Interviewer: The target is a bacterial 4Fe-4S dicluster domain-containing protein, or possibly one domain of it, and the design is a 75-residue minibinder.

Target: MSEPTLRVTINGKSTDVPAGTTVLTAATALGTFIPTLCYHQRLAPYGACRICMVELTPAGKDRGMMVTACTHPLTDGDQVRTESDAITAARRLILQLLLARSPQAKAVKALADRYGVDINPDSPDPFQAYLGAKTKTRADAAGEEGLTRCMLCGLCTRVCREVVGREAISLVARGPRRRVRPPFNDISPSCIGCGACAYICPNDAIKIERSAG

Starting design: DIILKIKILHTYRKYEILEEIADIDEDILDELIILVEQGSDEAFQELLELKEIYAETNKRIDFYIDKYEKLMAQL

In silico complex, binder last:
Amino acid sequence: MSEPTLRVTINGKSTDVPAGTTVLTAATALGTFIPTLCYHQRLAPYGACRICMVELTPAGKDRGMMVTACTHPLTDGDQVRTESDAITAARRLILQLLLARSPQAKAVKALADRYGVDINPDSPDPFQAYLGAKTKTRADAAGEEGLTRCMLCGLCTRVCREVVGREAISLVARGPRRRVRPPFNDISPSCIGCGACAYICPNDAIKIERSAG
Amino acid sequence: DIILKIKILHTYRKYEILEEIADIDEDILDELIILVEQGSDEAFQELLELKEIYAETNKRIDFYIDKYEKLMAQL
């Protein structure tokens, strides 16, 4: 049976996609750049990082709305814009927050470079100065490199749950102490030692000891 | 000149008011950041708006500092 198709427009380029296609999937098929941090095609979309935010205008409407591209399914006649001043401002804020938490997260640093984001405690902008002070203090005080590399994207917890079929790790705590941990900080009995969490981490924040002997 | 002195005082008062408004409440910022990290879209939008307000306020502060310095140079 053929699935119904939708006609959508992304940055002025029209394409036909199956019903249920997300904005991100359609944009990727057209070669249109949308940044992602917490997305993986083999995992259910999460949408927490918001970096994939785009403007979507439904057919017959003259006002767009902001949606996360990785989670938002398309509707016939949707028009999508992947870059705007509003989108750039939102992405820059997301990257400022992530750099302040995770200054050694290479995936964050790569996007921060792309969007011209830096954290500077000497900025005349009080918000930027506040975040810059936190970044310097966190980098100086962090004894665990995993804490400065983890961007809380949840790829590791989701691959463990959705692909491996376990729940050996989860996101725990609040604020500066929020991190990925096994239950009760002990090796979970449900962990099978597969290393999928370390493999999927884009920032090398999870280390699996590979003792030869 | 009395008129020039009045202009200087008025310009400085505008700067003072804007600087007071530009103060960041760190407790509010910390809570918004925590809520954003927990997935709150409302906190994210509030933080984005707060950032834009401070950016605009700082531009206005810079404008009045420059105006004040130019007026002072006329004394």

Where does the binder sit?

Designer: Its two helices cover a hydrophobic patch around the target's Leu93, Leu97, Phe127 and Tyr130, bordered by arginines and a lysine. All structures and binding effects here come from computer modelling, not measurement.

Interviewer: Each variant mutates the template, the best binder design so far. What about Glu37 to Gly, in the first helix, with Ser40 to Ala, in the loop?

Designer: Glu37 forms a salt bridge with the target's Arg101, and Ser40's backbone hydrogen-bonds to its Arg50. Predicted affinity decreases, and no reliable pose emerges. Glycine removes the charge and may loosen the helix.

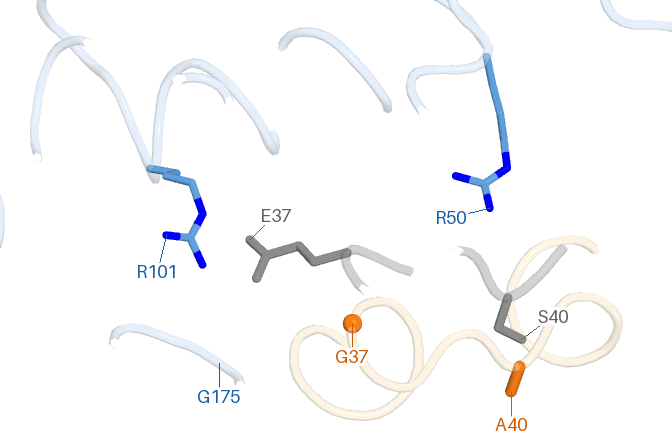
Glu37 to Gly and Ser40 to Ala, overlaid on the template's pose, with old side chains gray, new ones orange, and target Arg50, Arg101 and Gly175 blue. These views use one predicted model apiece and draw its polar contacts as dashes; the text counts only contacts that most of the models share.

Interviewer: And Ile34 to Tyr with Ser40 to Leu?

Designer: Ile34 rests against the target's Arg174 and Gly175, while Ser40 makes that backbone bond. The variant underperforms in silico, its placement uncertain. Either larger side chain might crowd the interface.

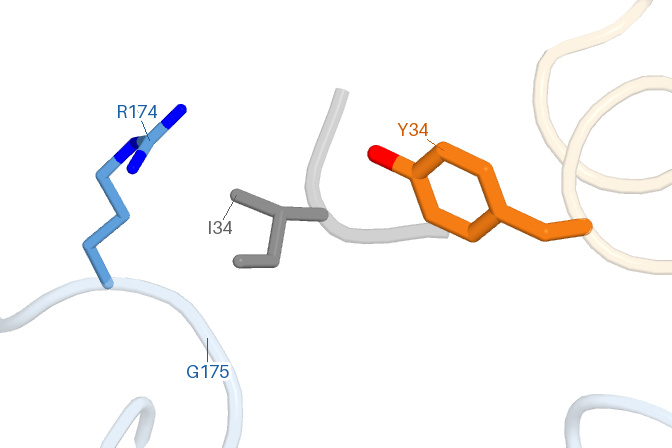
Ile34 to Tyr, overlaid on the template's pose, beside target Arg174 and Gly175.

Interviewer: Glu37 to Asp with Phe44 to Gln?

Designer: Glu37 pairs with the target's Arg101. Phe44, in the second helix, nestles among target Arg50, Met53, Ala90, Leu93 and Ile94. The modelled interaction gets weaker, with no settled pose. A polar amide probably suits this greasy pocket poorly.

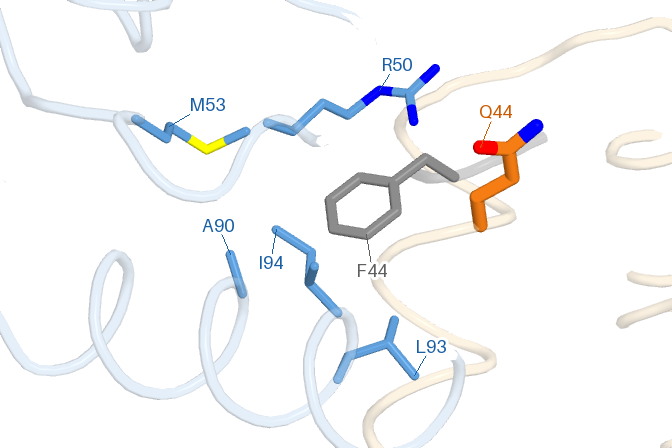
Phe44 to Gln, overlaid on the template's pose, among target Arg50, Met53, Ala90, Leu93 and Ile94.

Interviewer: Gln38 to Asp with Lys51 to Ile?

Designer: Gln38 grazes the target's Arg174; Lys51 hydrogen-bonds to its Gln96 and leans on its Phe127. This is a poorer predicted binder, without a dependable pose. Isoleucine cannot make that hydrogen bond, which may contribute.

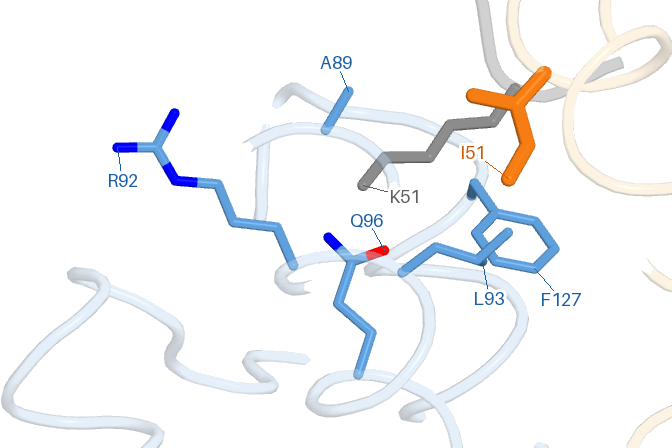
Lys51 to Ile near target Ala89, Arg92, Leu93, Gln96 and Phe127.

Interviewer: What happens with Leu48 to Phe and Tyr54 to Asp, both in the second helix?

Designer: Leu48 meets the target's Ala89, Ala90 and Leu93, while Tyr54 has no consistent partner. The variant underperforms in silico and docks uncertainly. A ring may be too bulky against that helix, or aspartate may destabilize the binder's own.

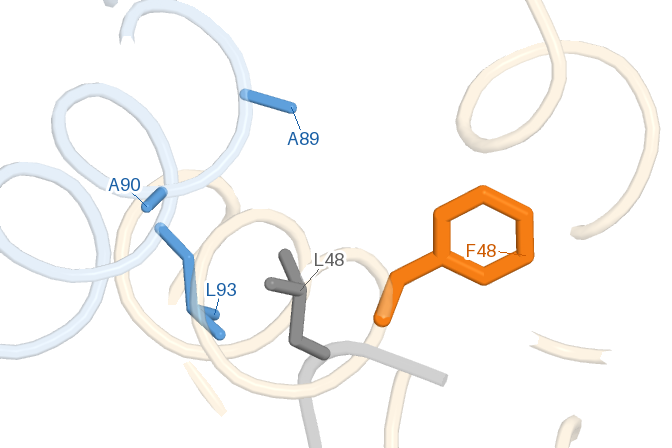
Leu48 to Phe, overlaid on the template's pose, facing target Ala89, Ala90 and Leu93.

Interviewer: Ile24 to Phe with Glu26 to Arg, in the first helix?

Designer: They touch the target's Pro126 and Tyr130, respectively. Predicted affinity decreases, and the pose is unresolved. Reversing a charge near the target's Lys134 could be unfavorable, as could the added bulk.

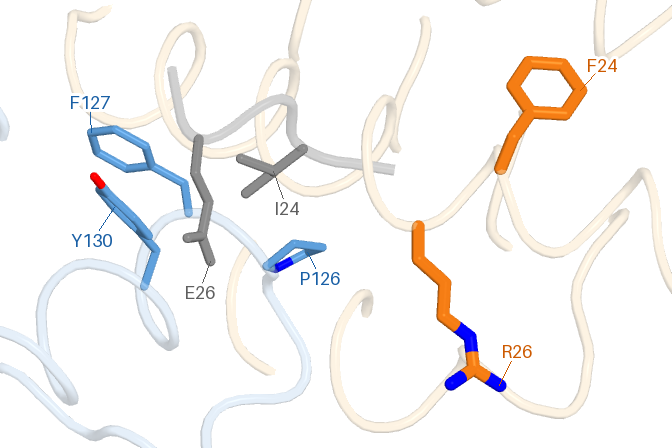
Ile24 to Phe and Glu26 to Arg, overlaid on the template's pose, near target Pro126, Phe127 and Tyr130.

Interviewer: Glu26 to Asp with Lys51 to His?

Designer: Glu26 lies against target Tyr130, and Lys51 reaches target Gln96 and Phe127. The modelled interaction gets weaker, leaving no trustworthy pose. Both replacements are shorter and may fall short of those partners.

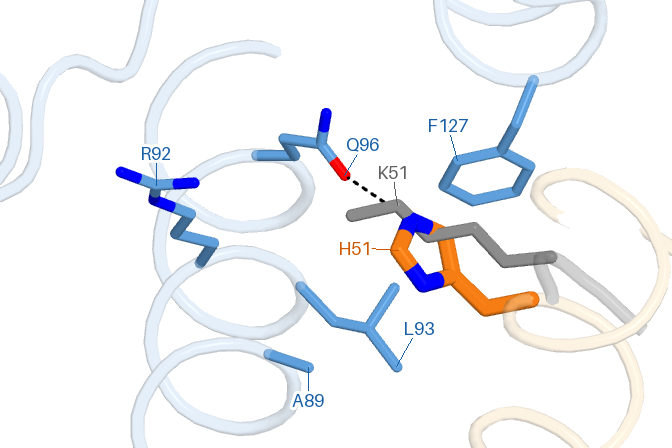
Lys51 to His near target Ala89, Arg92, Leu93, Gln96 and Phe127.

Interviewer: Ile6 to Lys with Glu69 to Asn?

Designer: These lie near the binder's ends, and neither steadily touches the target. The result is a poorer predicted binder with doubtful placement, which the contacts don't explain.

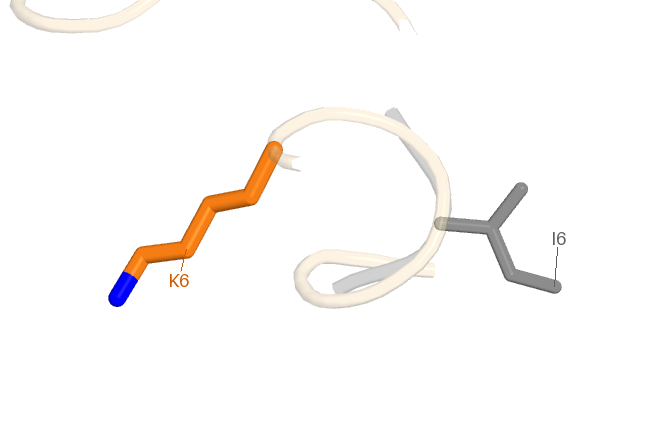
Ile6 to Lys, overlaid on the template's pose, with no target residue close enough to draw.

Interviewer: How about Asp30 to His with Glu52 to Asp?

Designer: Asp30, in the first helix, hydrogen-bonds to the target's Tyr130 and pairs with its Lys134. Glu52 has no regular partner. Predicted affinity decreases, with no convincing pose. Histidine lacks the negative charge for that salt bridge, a plausible cost.

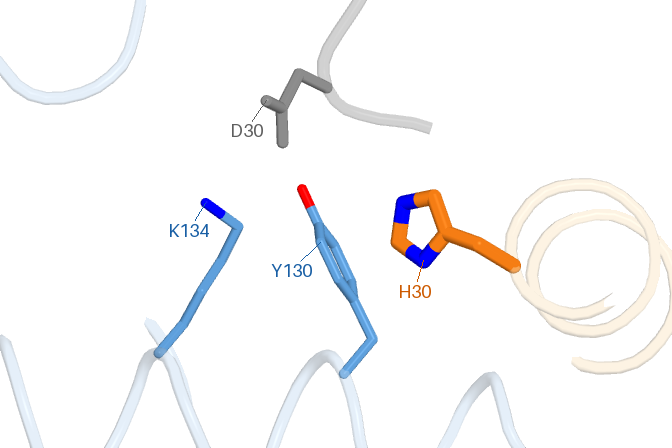
Asp30 to His, overlaid on the template's pose, beside target Tyr130 and Lys134.

Interviewer: Ile24 to Phe, now with Glu37 to Asp?

Designer: Ile24 touches target Pro126, and Glu37 pairs with target Arg101. This combination underperforms in silico, its position unclear. The ring may fit badly, or aspartate may lack reach; neither is tested alone.

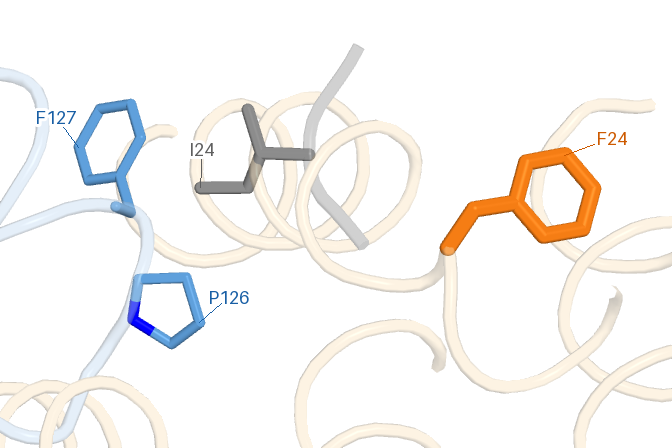
Ile24 to Phe, overlaid on the template's pose, near target Pro126 and Phe127.

Interviewer: Phe44 to Leu with Asn58 to Tyr?

Designer: Phe44 occupies the hydrophobic pocket, and Asn58, farther along that helix, touches target Pro126. The modelled interaction gets weaker, and no pose is secure. Leucine may underfill the pocket.

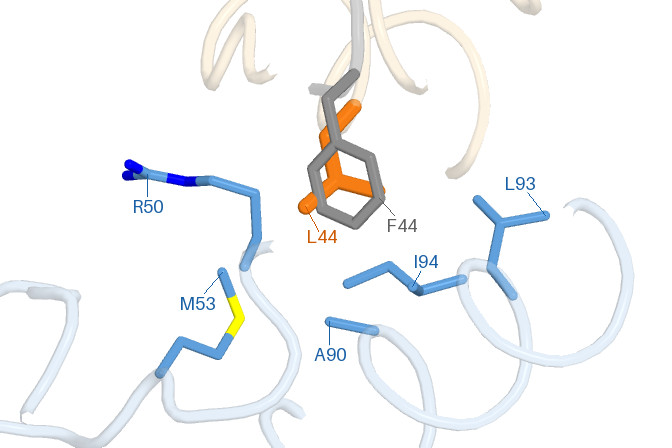
Phe44 to Leu among target Arg50, Met53, Ala90, Leu93 and Ile94.

Interviewer: Leu29 to Met with Ala55 to Met?

Designer: Leu29, in the first helix, lies against the target's Phe127 and Tyr130; Ala55, in the second, makes no lasting contact. Predicted affinity increases greatly, and this becomes the template. Met29 keeps both aromatic partners, while Met55 reaches target Asp125, Pro126 and Phe127. Flexible, nonpolar methionines probably mold well to those rings, though their contributions can't be separated.

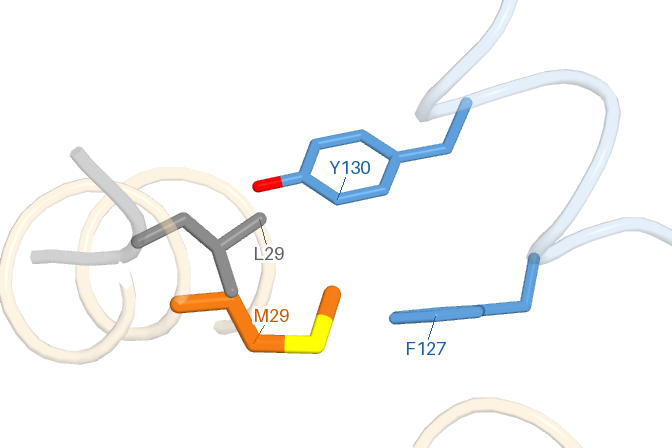
Leu29 to Met against target Phe127 and Tyr130.

Interviewer: Gln38 to Glu with Asn58 to Asp?

Designer: Gln38 skims target Arg174, and Asn58 touches target Pro126. The variant is a poorer predicted binder than the new template. Glu38 gains packing and a salt bridge with Arg174, and Asp58 stays on Pro126. Elsewhere, the binder's Ile24 picks up target Tyr130, but its Met55 loses target Phe127. That loss, or placing an acid near the target's Asp125, may outweigh the gains.

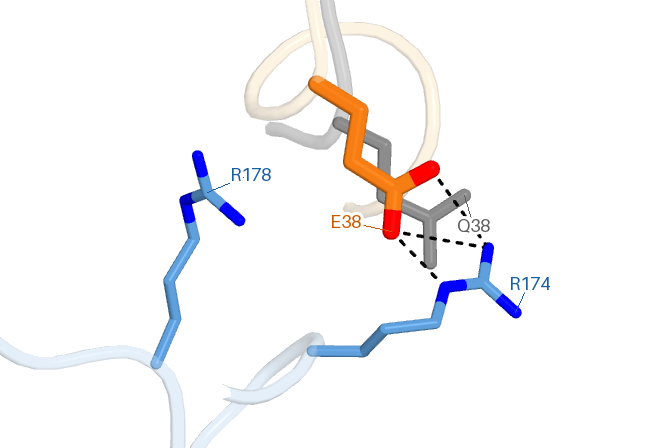
Gln38 to Glu near target Arg174 and Arg178.

Interviewer: Gln38 to Asn with Lys70 to Ile?

Designer: Gln38 has only that glancing contact with Arg174, and Lys70, late in the second helix, has no steady partner. The variant outperforms in silico, so both mutations carry forward. Neither new residue consistently touches the target here, so the contacts leave the gain unexplained.

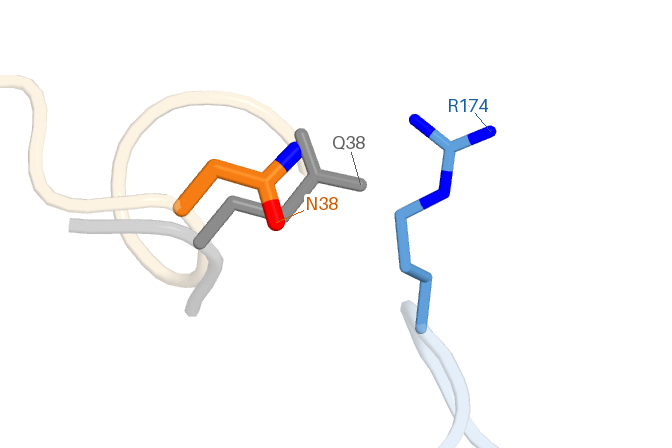
Gln38 to Asn near target Arg174.

Interviewer: Tyr54 to His with Met55 to Ile?

Designer: In this template, Tyr54 lies across the target's Pro126, Phe127 and Tyr130, and Met55 meets the first two. Predicted affinity decreases. Ile55 keeps its partners, but His54 merely brushes Pro126. The smaller, more polar ring probably covers this patch less well.

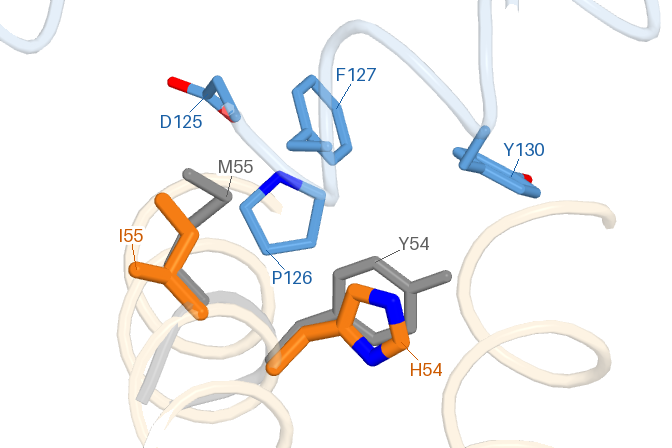
Tyr54 to His and Met55 to Ile near target Asp125, Pro126, Phe127 and Tyr130.

Interviewer: Leu9 to Ile with Asn58 to Trp?

Designer: Leu9, in the first helix, has no stable target contact, while Asn58 touches target Pro126. The modelled interaction gets stronger, making this the template. Ile9 remains off the interface, and Trp58 rests on Pro126. Aromatic rings often stack well on proline, which may help. Tyrosine here was in a poorer predicted binder, but alongside Phe44 to Leu.

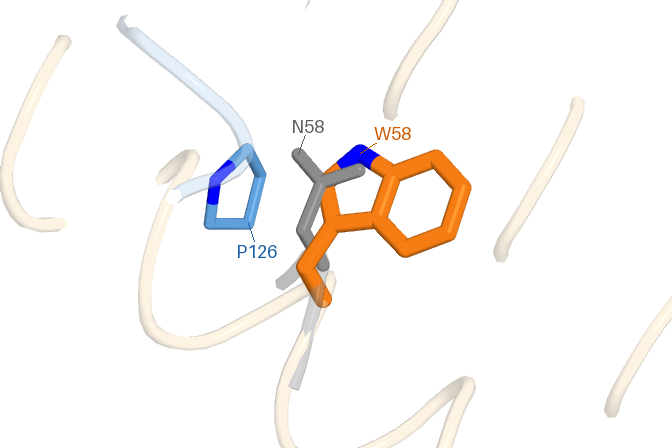
Asn58 to Trp against target Pro126.

Interviewer: And Glu26 to Asn with Phe44 to Leu?

Designer: Glu26 touches target Tyr130, and Phe44 now contacts target Ala90, Leu93 and Ile94. This is a far poorer predicted binder. Asn26 stays on Tyr130. Leu44 touches the target's Met53 and Ile94 but loses Ala90 and Leu93, suggesting an underfilled pocket, though the lost charge at 26 could also matter.

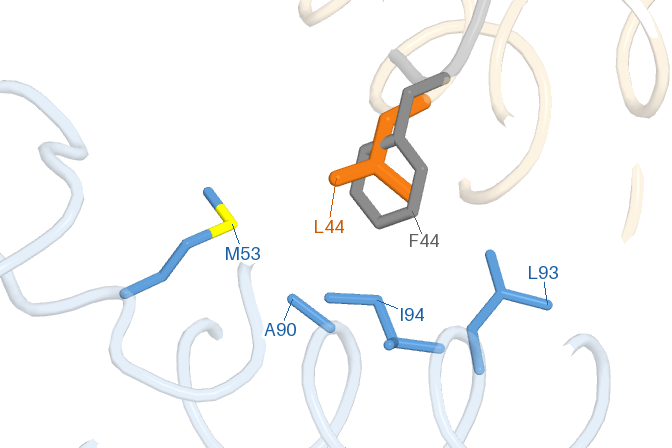
Phe44 to Leu among target Met53, Ala90, Leu93 and Ile94.

Interviewer: Which design is best overall?

Designer: The one carrying Leu9 to Ile, Leu29 to Met, Gln38 to Asn, Ala55 to Met, Asn58 to Trp and Lys70 to Ile. It far outperforms the start in silico, with a confidently modelled interface.

Final design: DIILKIKIIHTYRKYEILEEIADIDEDIMDELIILVENGSDEAFQELLELKEIYMETWKRIDFYIDKYEILMAQL

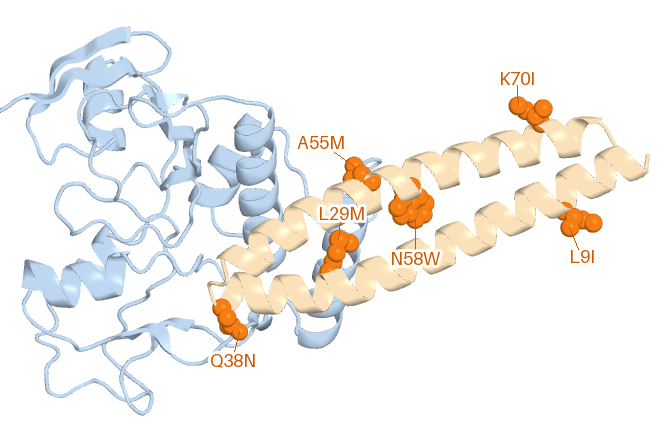
The final complex, with the target pale blue, the binder pale orange and the changed side chains as orange spheres.

Interviewer: So what does this target want from a binder?

Designer: The predictions favor broad nonpolar coverage. The binder's Phe44, Leu47, Leu48 and Ile33 cover the target helix running from Ala89 to Leu97. Its Met29, Tyr54, Met55 and Trp58 bring flexible or aromatic side chains to the target's Pro126, Phe127 and Tyr130, with Glu26 also against Tyr130.

Polar partners complete the interface. Binder Asp30 engages target Tyr130 and Lys134, binder Asp41 and the Gly39 backbone hold target Arg50, and binder Lys51 bonds to target Gln96. In the final model, binder Asn38 also hydrogen-bonds to the backbone of target Gly175.

The predictions discourage shrinking the rings at 44 and 54, replacing Glu26, Asp30 or Lys51, and adding acids at 38 or 58. All mutations come in pairs, so these single-position lessons remain inferences.